# Side-chain choices in a minibinder for a glutaredoxin domain-containing protein

The target was a bacterial glutaredoxin domain-containing protein.

Target sequence: MELLKTVSEVYAAKGKKVVHFNLKKEKPSAADLKKVILGPTGNLRAPTLRVGKKLIVGFNEEIYEDLLG

Starting binder sequence: SEEELEEKEKEAAKLFWQEVPESEDSAASVAKMVRERLLIFAKLFKLSYLYRIIKAVESGEYTEEDDKEIAPPALKVLMRIYAFLVRYAKRNQ

All structures and binding outcomes described here were predicted by computation, and none was measured in an experiment.

## Helix 5, the binder's strand and its loops

The first mutant, V77W, changed a valine in the binder's helix 5 that only grazed the target's Ala46, Pro47 and Phe59. The change was predicted to be neutral for binding relative to the parent, meaning the best design so far, and was not kept. Trp77 rested against the target's Phe59, but a larger contact with that ring apparently offered no net advantage.

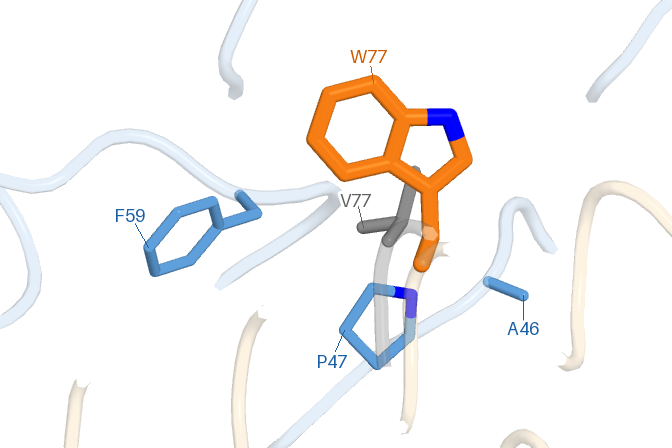
V77W beside the target's Ala46, Pro47 and Phe59, with the old side chain in gray, the new one in orange and target residues in blue. The close-ups each come from a single predicted structure, whose polar contacts are dashed; only those that persist from model to model count as bonds in the text.

Farther along helix 5, Y88H replaced a tyrosine that lay against the target's Glu65. Predicted binding remained comparable, and the parent stayed. His88 made only glancing contact with the target's Glu65, Leu68 and Gly69. Elsewhere, the binder's Arg91 gained a salt bridge to target Glu65, and its Asp25 and Asn92 gained hydrogen bonds to the backbone of target Gly69. These may have offset the reduced packing of the smaller ring.

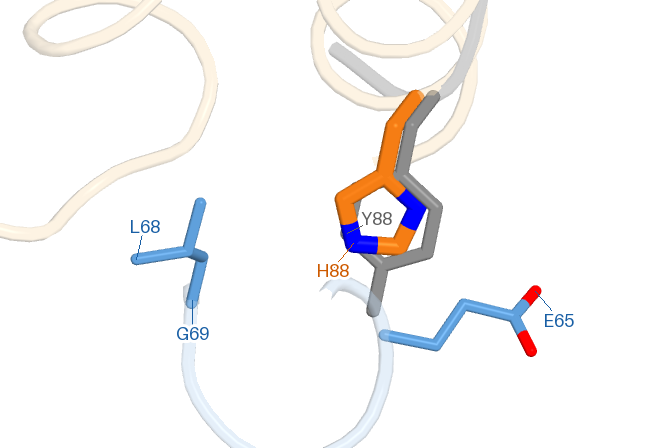
Y88H with the target's Glu65, Leu68 and Gly69.

E19W altered the binder's strand, where Glu19 leaned on the target's Arg50 and formed a salt bridge with it. With tryptophan swapped in, the design was predicted to be a weaker binder and was set aside. The mutant could not be placed on the target with confidence, so its contacts were unknown. Losing the negative charge opposite the arginine was a plausible cause.

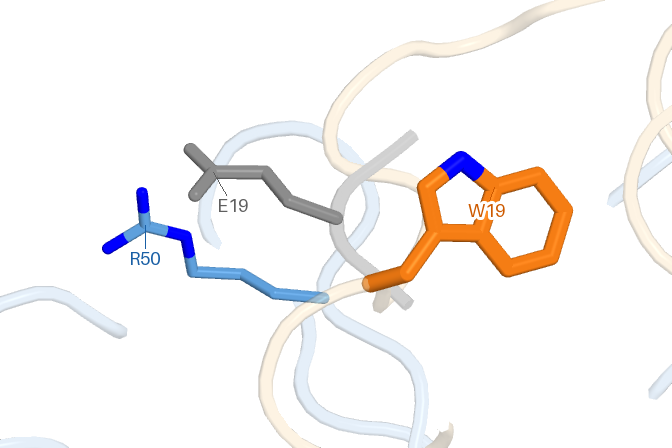
E19W laid onto the parent's pose, next to the target's Arg50.

R87K exchanged one positive side chain for another in helix 5, where Arg87 just reached the target's Glu61. The mutation had no appreciable effect on modelled binding and was not carried forward. Lys87 made no lasting contact with the target, which suggested that the arginine's light touch had contributed little in this parent.

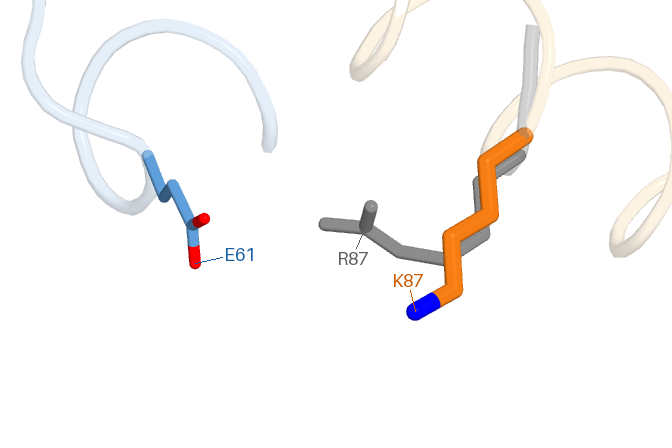
R87K near the target's Glu61.

R80K made the same exchange two turns earlier, at an arginine that brushed the target's Phe59. Computed binding stayed about level, and Arg80 was retained. Lys80 touched the ring just as lightly, so either long, flexible side chain seemed able to serve there.

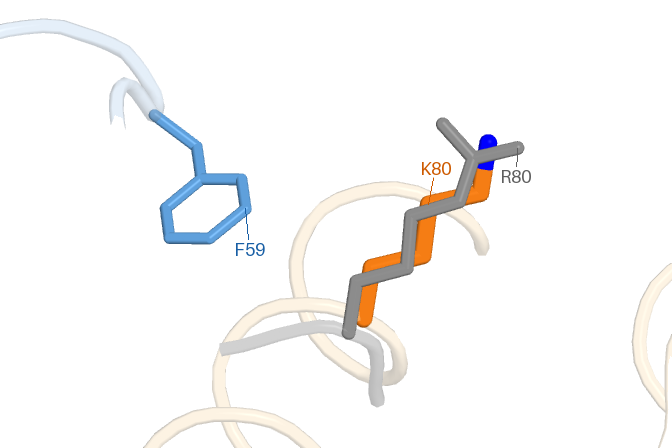
R80K beside the target's Phe59.

In the loop after the binder's strand, D25Q replaced an aspartate in faint contact with the target's Val51, Leu67 and Leu68. The mutant was expected to bind much like the parent and was not adopted. Gln25 settled against target Val51 and formed a hydrogen bond to the backbone of target Leu67. A polar group must give up bonds to water to make such a contact, which may be why it brought no clear gain.

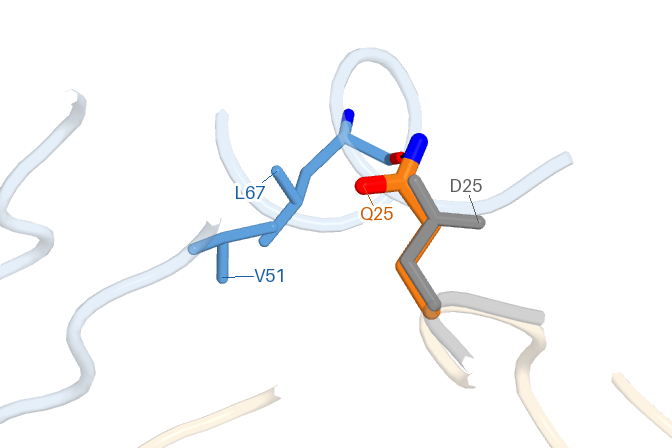
D25Q with the target's Val51 and Leu67.

P72S changed a binder loop proline that had no consistent contact with the target. The change was neutral for predicted binding, and the parent was kept. Ser72 did not engage the target either, and the interface appeared not to depend on proline's rigidity at this position.

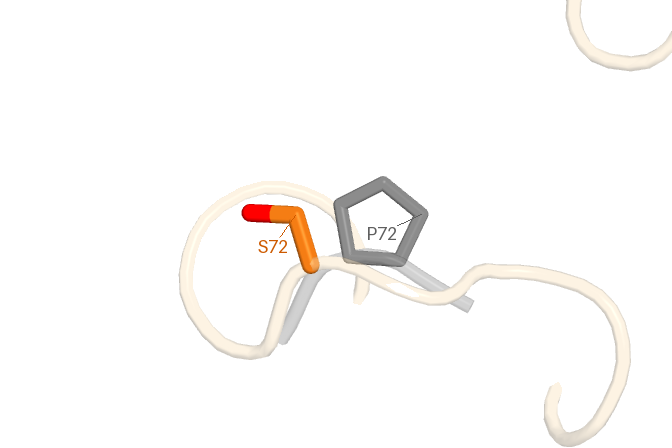
P72S in a binder loop, with no target residue close enough to be drawn.

F84Y added a hydroxyl group to a helix 5 ring that nestled among the target's Phe59, Glu61, Tyr64 and Glu65. Modelled binding deteriorated, so Phe84 stayed. No reliable bound arrangement emerged for the mutant, leaving the reason uncertain. A closely surrounded phenylalanine may leave no room for a hydroxyl, or may hold it where it cannot find a hydrogen-bond partner.

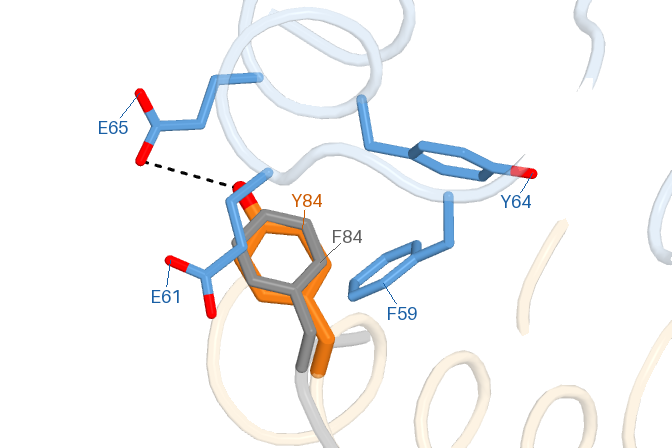
F84Y among the target's Phe59, Glu61, Tyr64 and Glu65.

Back on the strand, E19L put leucine in place of the glutamate that paired with the target's Arg50. The design ended up a weaker binder in the prediction and was dropped. As with tryptophan, its position on the target was uncertain. Two hydrophobic replacements of quite different size had now fared poorly, pointing more toward the loss of glutamate's charge or polarity than toward bulk.

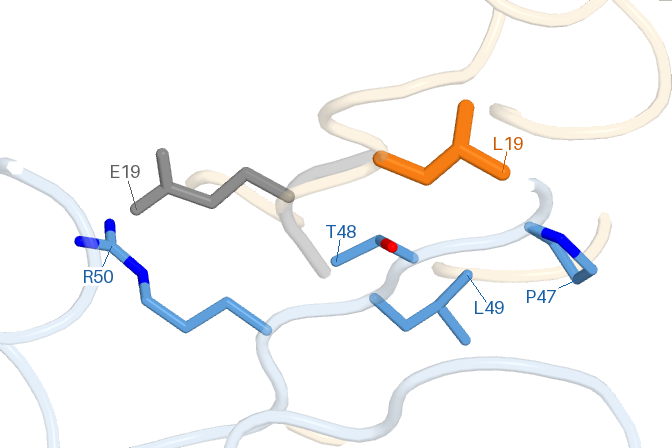
E19L with the target's Pro47, Thr48, Leu49 and Arg50.

## Around the target's Pro47 and Leu49

Q18M changed the neighbouring strand residue. The binder's Gln18 formed backbone hydrogen bonds with the target's Thr48 and Arg50, pairing the two strands, and lay against target Leu49. The mutation was predicted to help binding greatly, and this mutant became the parent.

Met18 kept the same partners, while the interface shifted around it. The binder's Val20 and Asp25 gained backbone hydrogen bonds to the target's Gly52 and Gly69, respectively, and its Ala74 met target Ala46, although its Trp17 lost contact with target Leu49. Methionine has roughly the reach of glutamine without the polar amide. It probably suited the nonpolar leucine surface better and let the surrounding residues settle more closely.

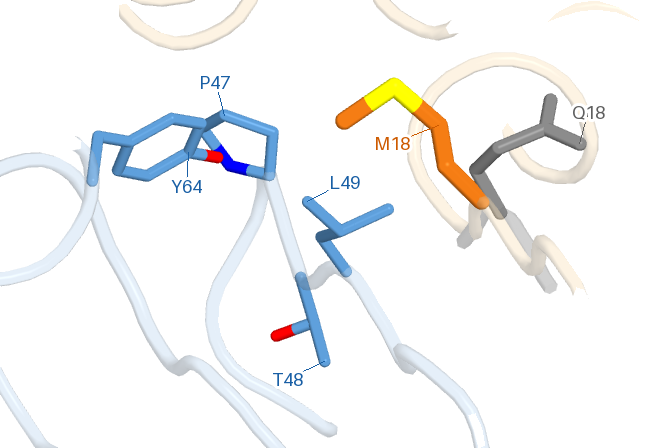
Q18M with the target's Pro47, Thr48, Leu49 and Tyr64.

On the new parent, I81F enlarged a helix 5 residue that sat against the target's Pro47, Phe59 and Tyr64. Predicted binding declined, and Ile81 was retained. Phe81 kept those partners and also reached target Leu49. The binder's Val20 gained contact with that leucine too, and its Tyr88 bonded to the backbone of target Glu65. However, the binder's Phe16 left target Pro47, its Ala74 left target Ala46, and its Val20 lost the bond to target Gly52. The larger ring may have acted as a wedge, adding contacts of its own while disturbing the fit nearby.

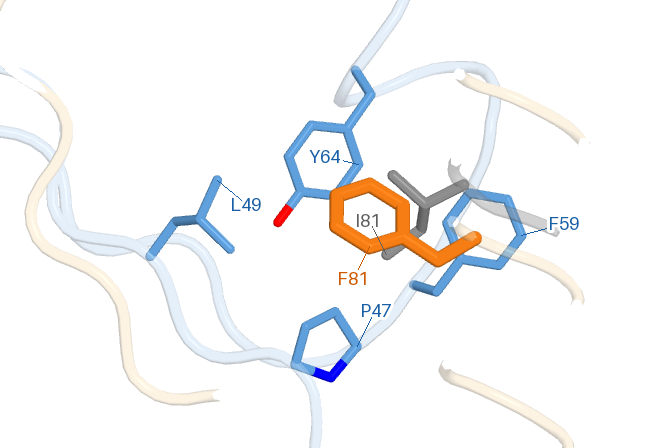
I81F among the target's Pro47, Leu49, Phe59 and Tyr64.

F16Y modified the binder's helix 1, where Phe16 covered the target's Ala46 and Pro47 and shared a backbone hydrogen bond with target Thr48. Tyrosine made this a weaker binder by prediction and was not kept. Tyr16 preserved the backbone bond and the alanine contact but lost the proline. The binder's Glu19 no longer rested on target Arg50, and the backbone bonds to target Gly52 and Gly69 disappeared, though binder Val20 picked up target Leu49. Accommodating a hydroxyl probably shifted the ring away from its nonpolar seat.

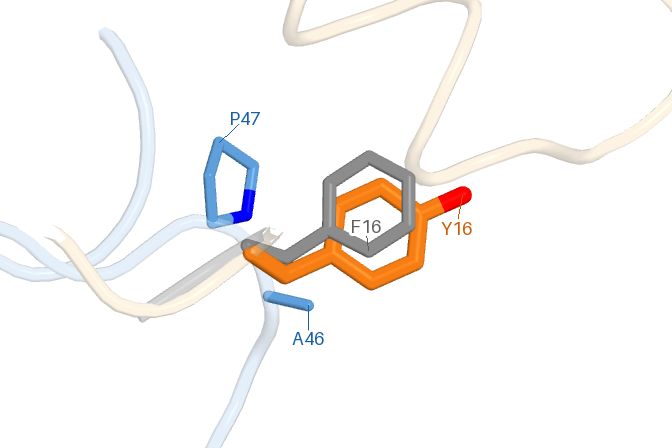
F16Y beside the target's Ala46 and Pro47.

L78V shortened a helix 5 side chain that also touched the target's Pro47. The change hurt computed binding, so Leu78 remained. Val78 contacted both Ala46 and Pro47 of the target, and the binder's Ala13 and Tyr88 reached target Leu44 and Leu68, respectively. Against that, the backbone bonds to target Gly52 and Gly69 were lost, as was binder Ala74's contact with target Ala46. Valine is shorter than leucine and less favourable in a helix, and either property might have altered how the helix sat.

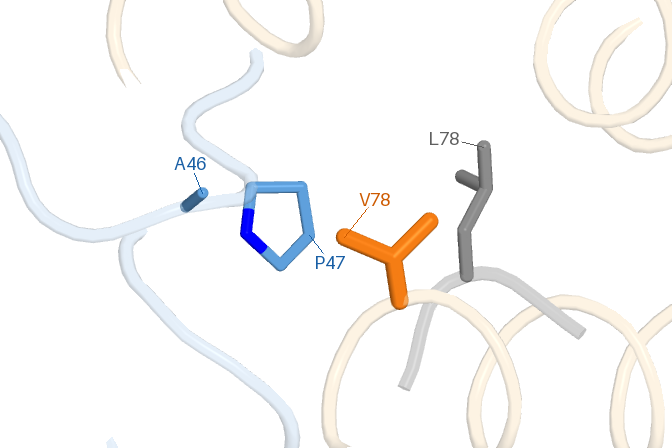
L78V beside the target's Ala46 and Pro47.

M18H replaced the strand methionine, which lay on the target's Leu49 and paired through its backbone with target Thr48 and Arg50. Predicted binding deteriorated sharply, and Met18 stayed. His18 retained all of those contacts. Elsewhere, the binder's Phe16, Asp25 and Ala74 lost their links to target Pro47, Gly69 and Ala46, respectively, while its Tyr88 gained target Leu68. The contacts of position 18 itself did not explain the ranking, since glutamine, methionine and histidine shared the same partners. The likeliest reading was that this site preferred a flexible, nonpolar side chain to either polar one.

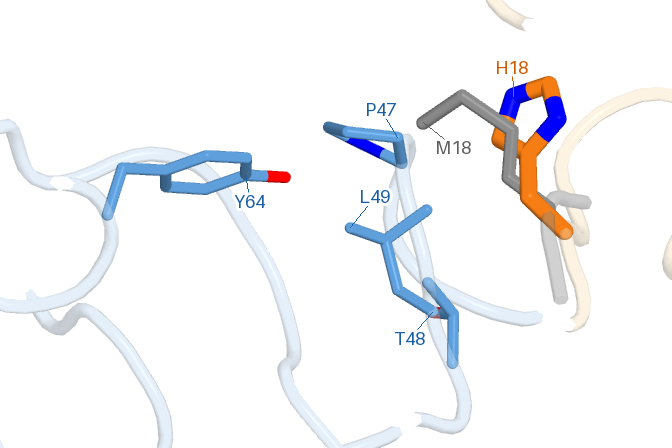
M18H with the target's Pro47, Thr48, Leu49 and Tyr64.

## Helices 3 and 5

S59T added a methyl group to a serine in the binder's helix 3 that had no persistent contact with the target. The resulting design was expected to bind just like the parent and was not taken forward. Thr59 likewise found no steady partner, so this small change presumably left the interface undisturbed.

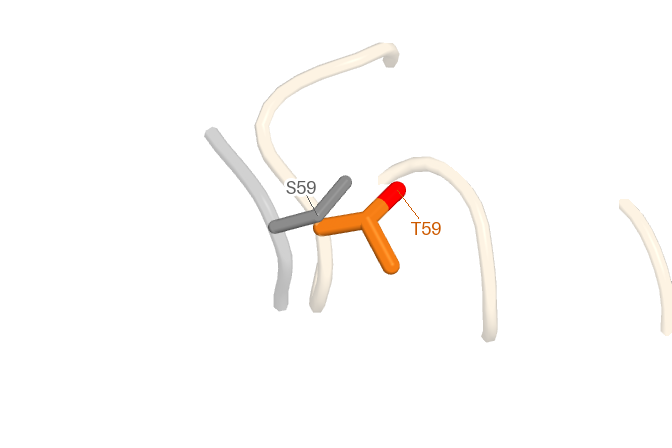
S59T in the binder's helix 3, with no target residue near enough to be drawn.

V77I revisited the helix 5 valine, which in this parent rested on the target's Pro47. The mutation was neutral for modelled binding, and Val77 was kept. Ile77 held the same contact, while the binder's Glu22 moved off target Gly52. Together with the earlier tryptophan mutant, this suggested that position 77 could accept larger hydrophobic residues without profiting from them.

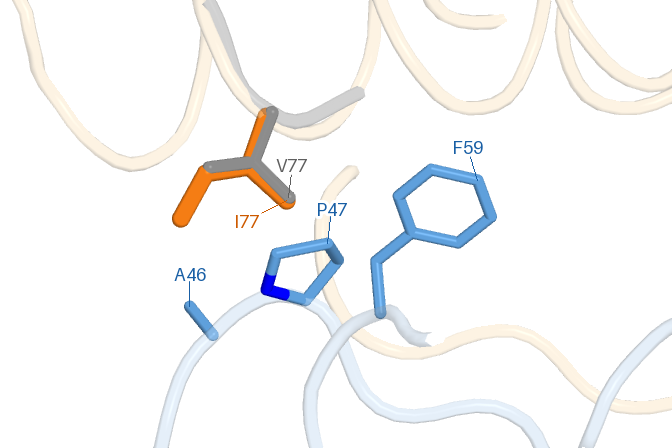
V77I with the target's Ala46, Pro47 and Phe59.

## The loop facing the target's Val51 and C-terminus

D25R reversed the charge of the binder's loop aspartate, which now lay against the target's Val51 and shared a backbone hydrogen bond with target Gly69. Computed binding worsened, and the mutation was discarded. Arg25 kept both contacts but brought its positive charge close to the target's Lys54. The binder's Val20 gained target Leu49, and its Leu85 and Tyr88 gained target Leu68, whereas its Glu19 stopped packing against target Arg50 and the backbone bond to target Gly52 was lost. Repulsion from the lysine, along with these losses, probably outweighed the added packing.

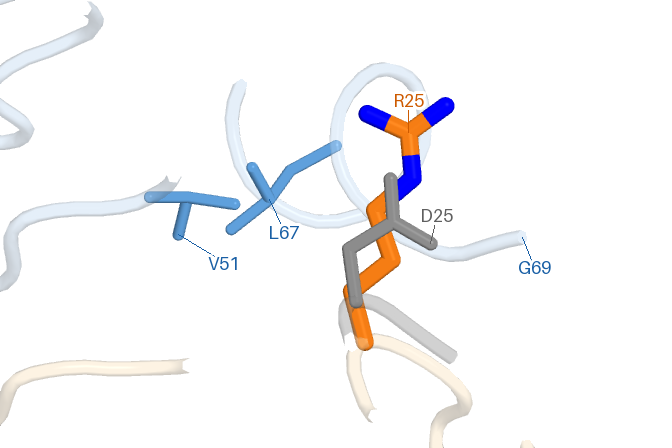
D25R with the target's Val51, Leu67 and Gly69.

D25L placed a nonpolar side chain at the same position, again replacing the aspartate that touched target Val51 and bonded to target Gly69. With leucine swapped in, the design was predicted to be a far stronger binder, and it became the parent. Leu25 gave up the backbone bond and fitted against the target's Val51, Leu67 and Leu68. The binder's Glu22 shifted from target Gly52 to Val51, its Val30 reached target Leu49, and its Val77 met target Phe59. Leucine probably succeeded by shielding a hydrophobic patch from water without burying a polar group, which aspartate, glutamine and arginine would all struggle to do.

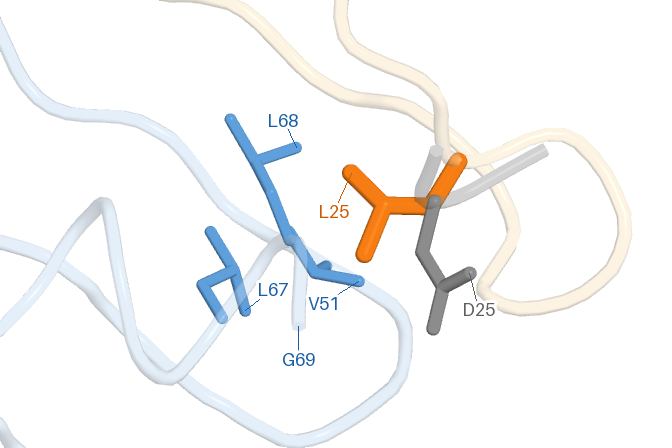
D25L with the target's Val51, Leu67, Leu68 and Gly69.

## The interface as a whole

The best design in the series was Q18M/D25L, whose predicted binding was far better than that of the starting binder.

Final binder sequence: SEEELEEKEKEAAKLFWMEVPESELSAASVAKMVRERLLIFAKLFKLSYLYRIIKAVESGEYTEEDDKEIAPPALKVLMRIYAFLVRYAKRNQ

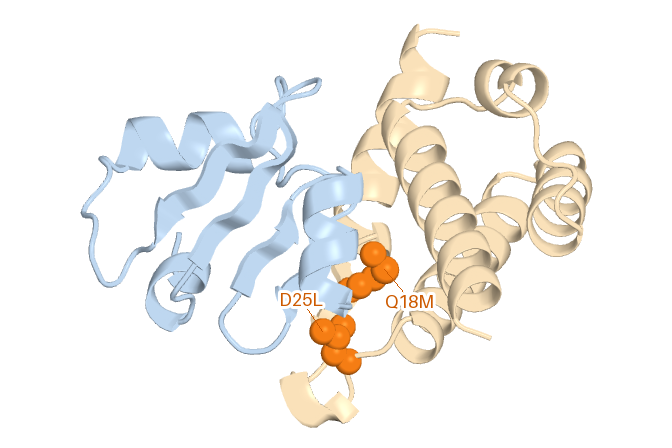
The final complex, with the target in pale blue, the binder in pale orange and the side chains changed by Q18M/D25L as orange spheres.

In this confidently modelled complex, the backbones of the binder's Phe16, Met18 and Val20 paired with the target's Thr48, Arg50 and Gly52. The binder's Trp17, which was never varied, lay across target Leu3, Leu44, Thr48, Arg50 and Leu55. Alongside, helix 5 covered target Pro47, Phe59 and Tyr64, and its Arg87 formed a salt bridge with target Glu61.

Above all, the predictions favoured nonpolar side chains opposite the target's hydrophobic patches: methionine at binder position 18 against Leu49, and leucine at position 25 against Val51, Leu67 and Leu68. They also favoured keeping the binder's Phe16, Leu78, Ile81 and Phe84, where even related residues did worse. Glutamate was preferred at position 19 beside target Arg50, although the final model showed packing there without the original salt bridge. Binder positions 59, 72, 77, 80, 87 and 88 tolerated the replacements tried.

The predictions argued against polar residues at binder position 18, hydrophobic ones at 19, a positive charge at 25, ring hydroxyls at 16 or 84, a shorter side chain at 78 and an aromatic ring at 81. Overall, they favoured a paired strand flanked by hydrophobic side chains matched in size and shape to the target's surface.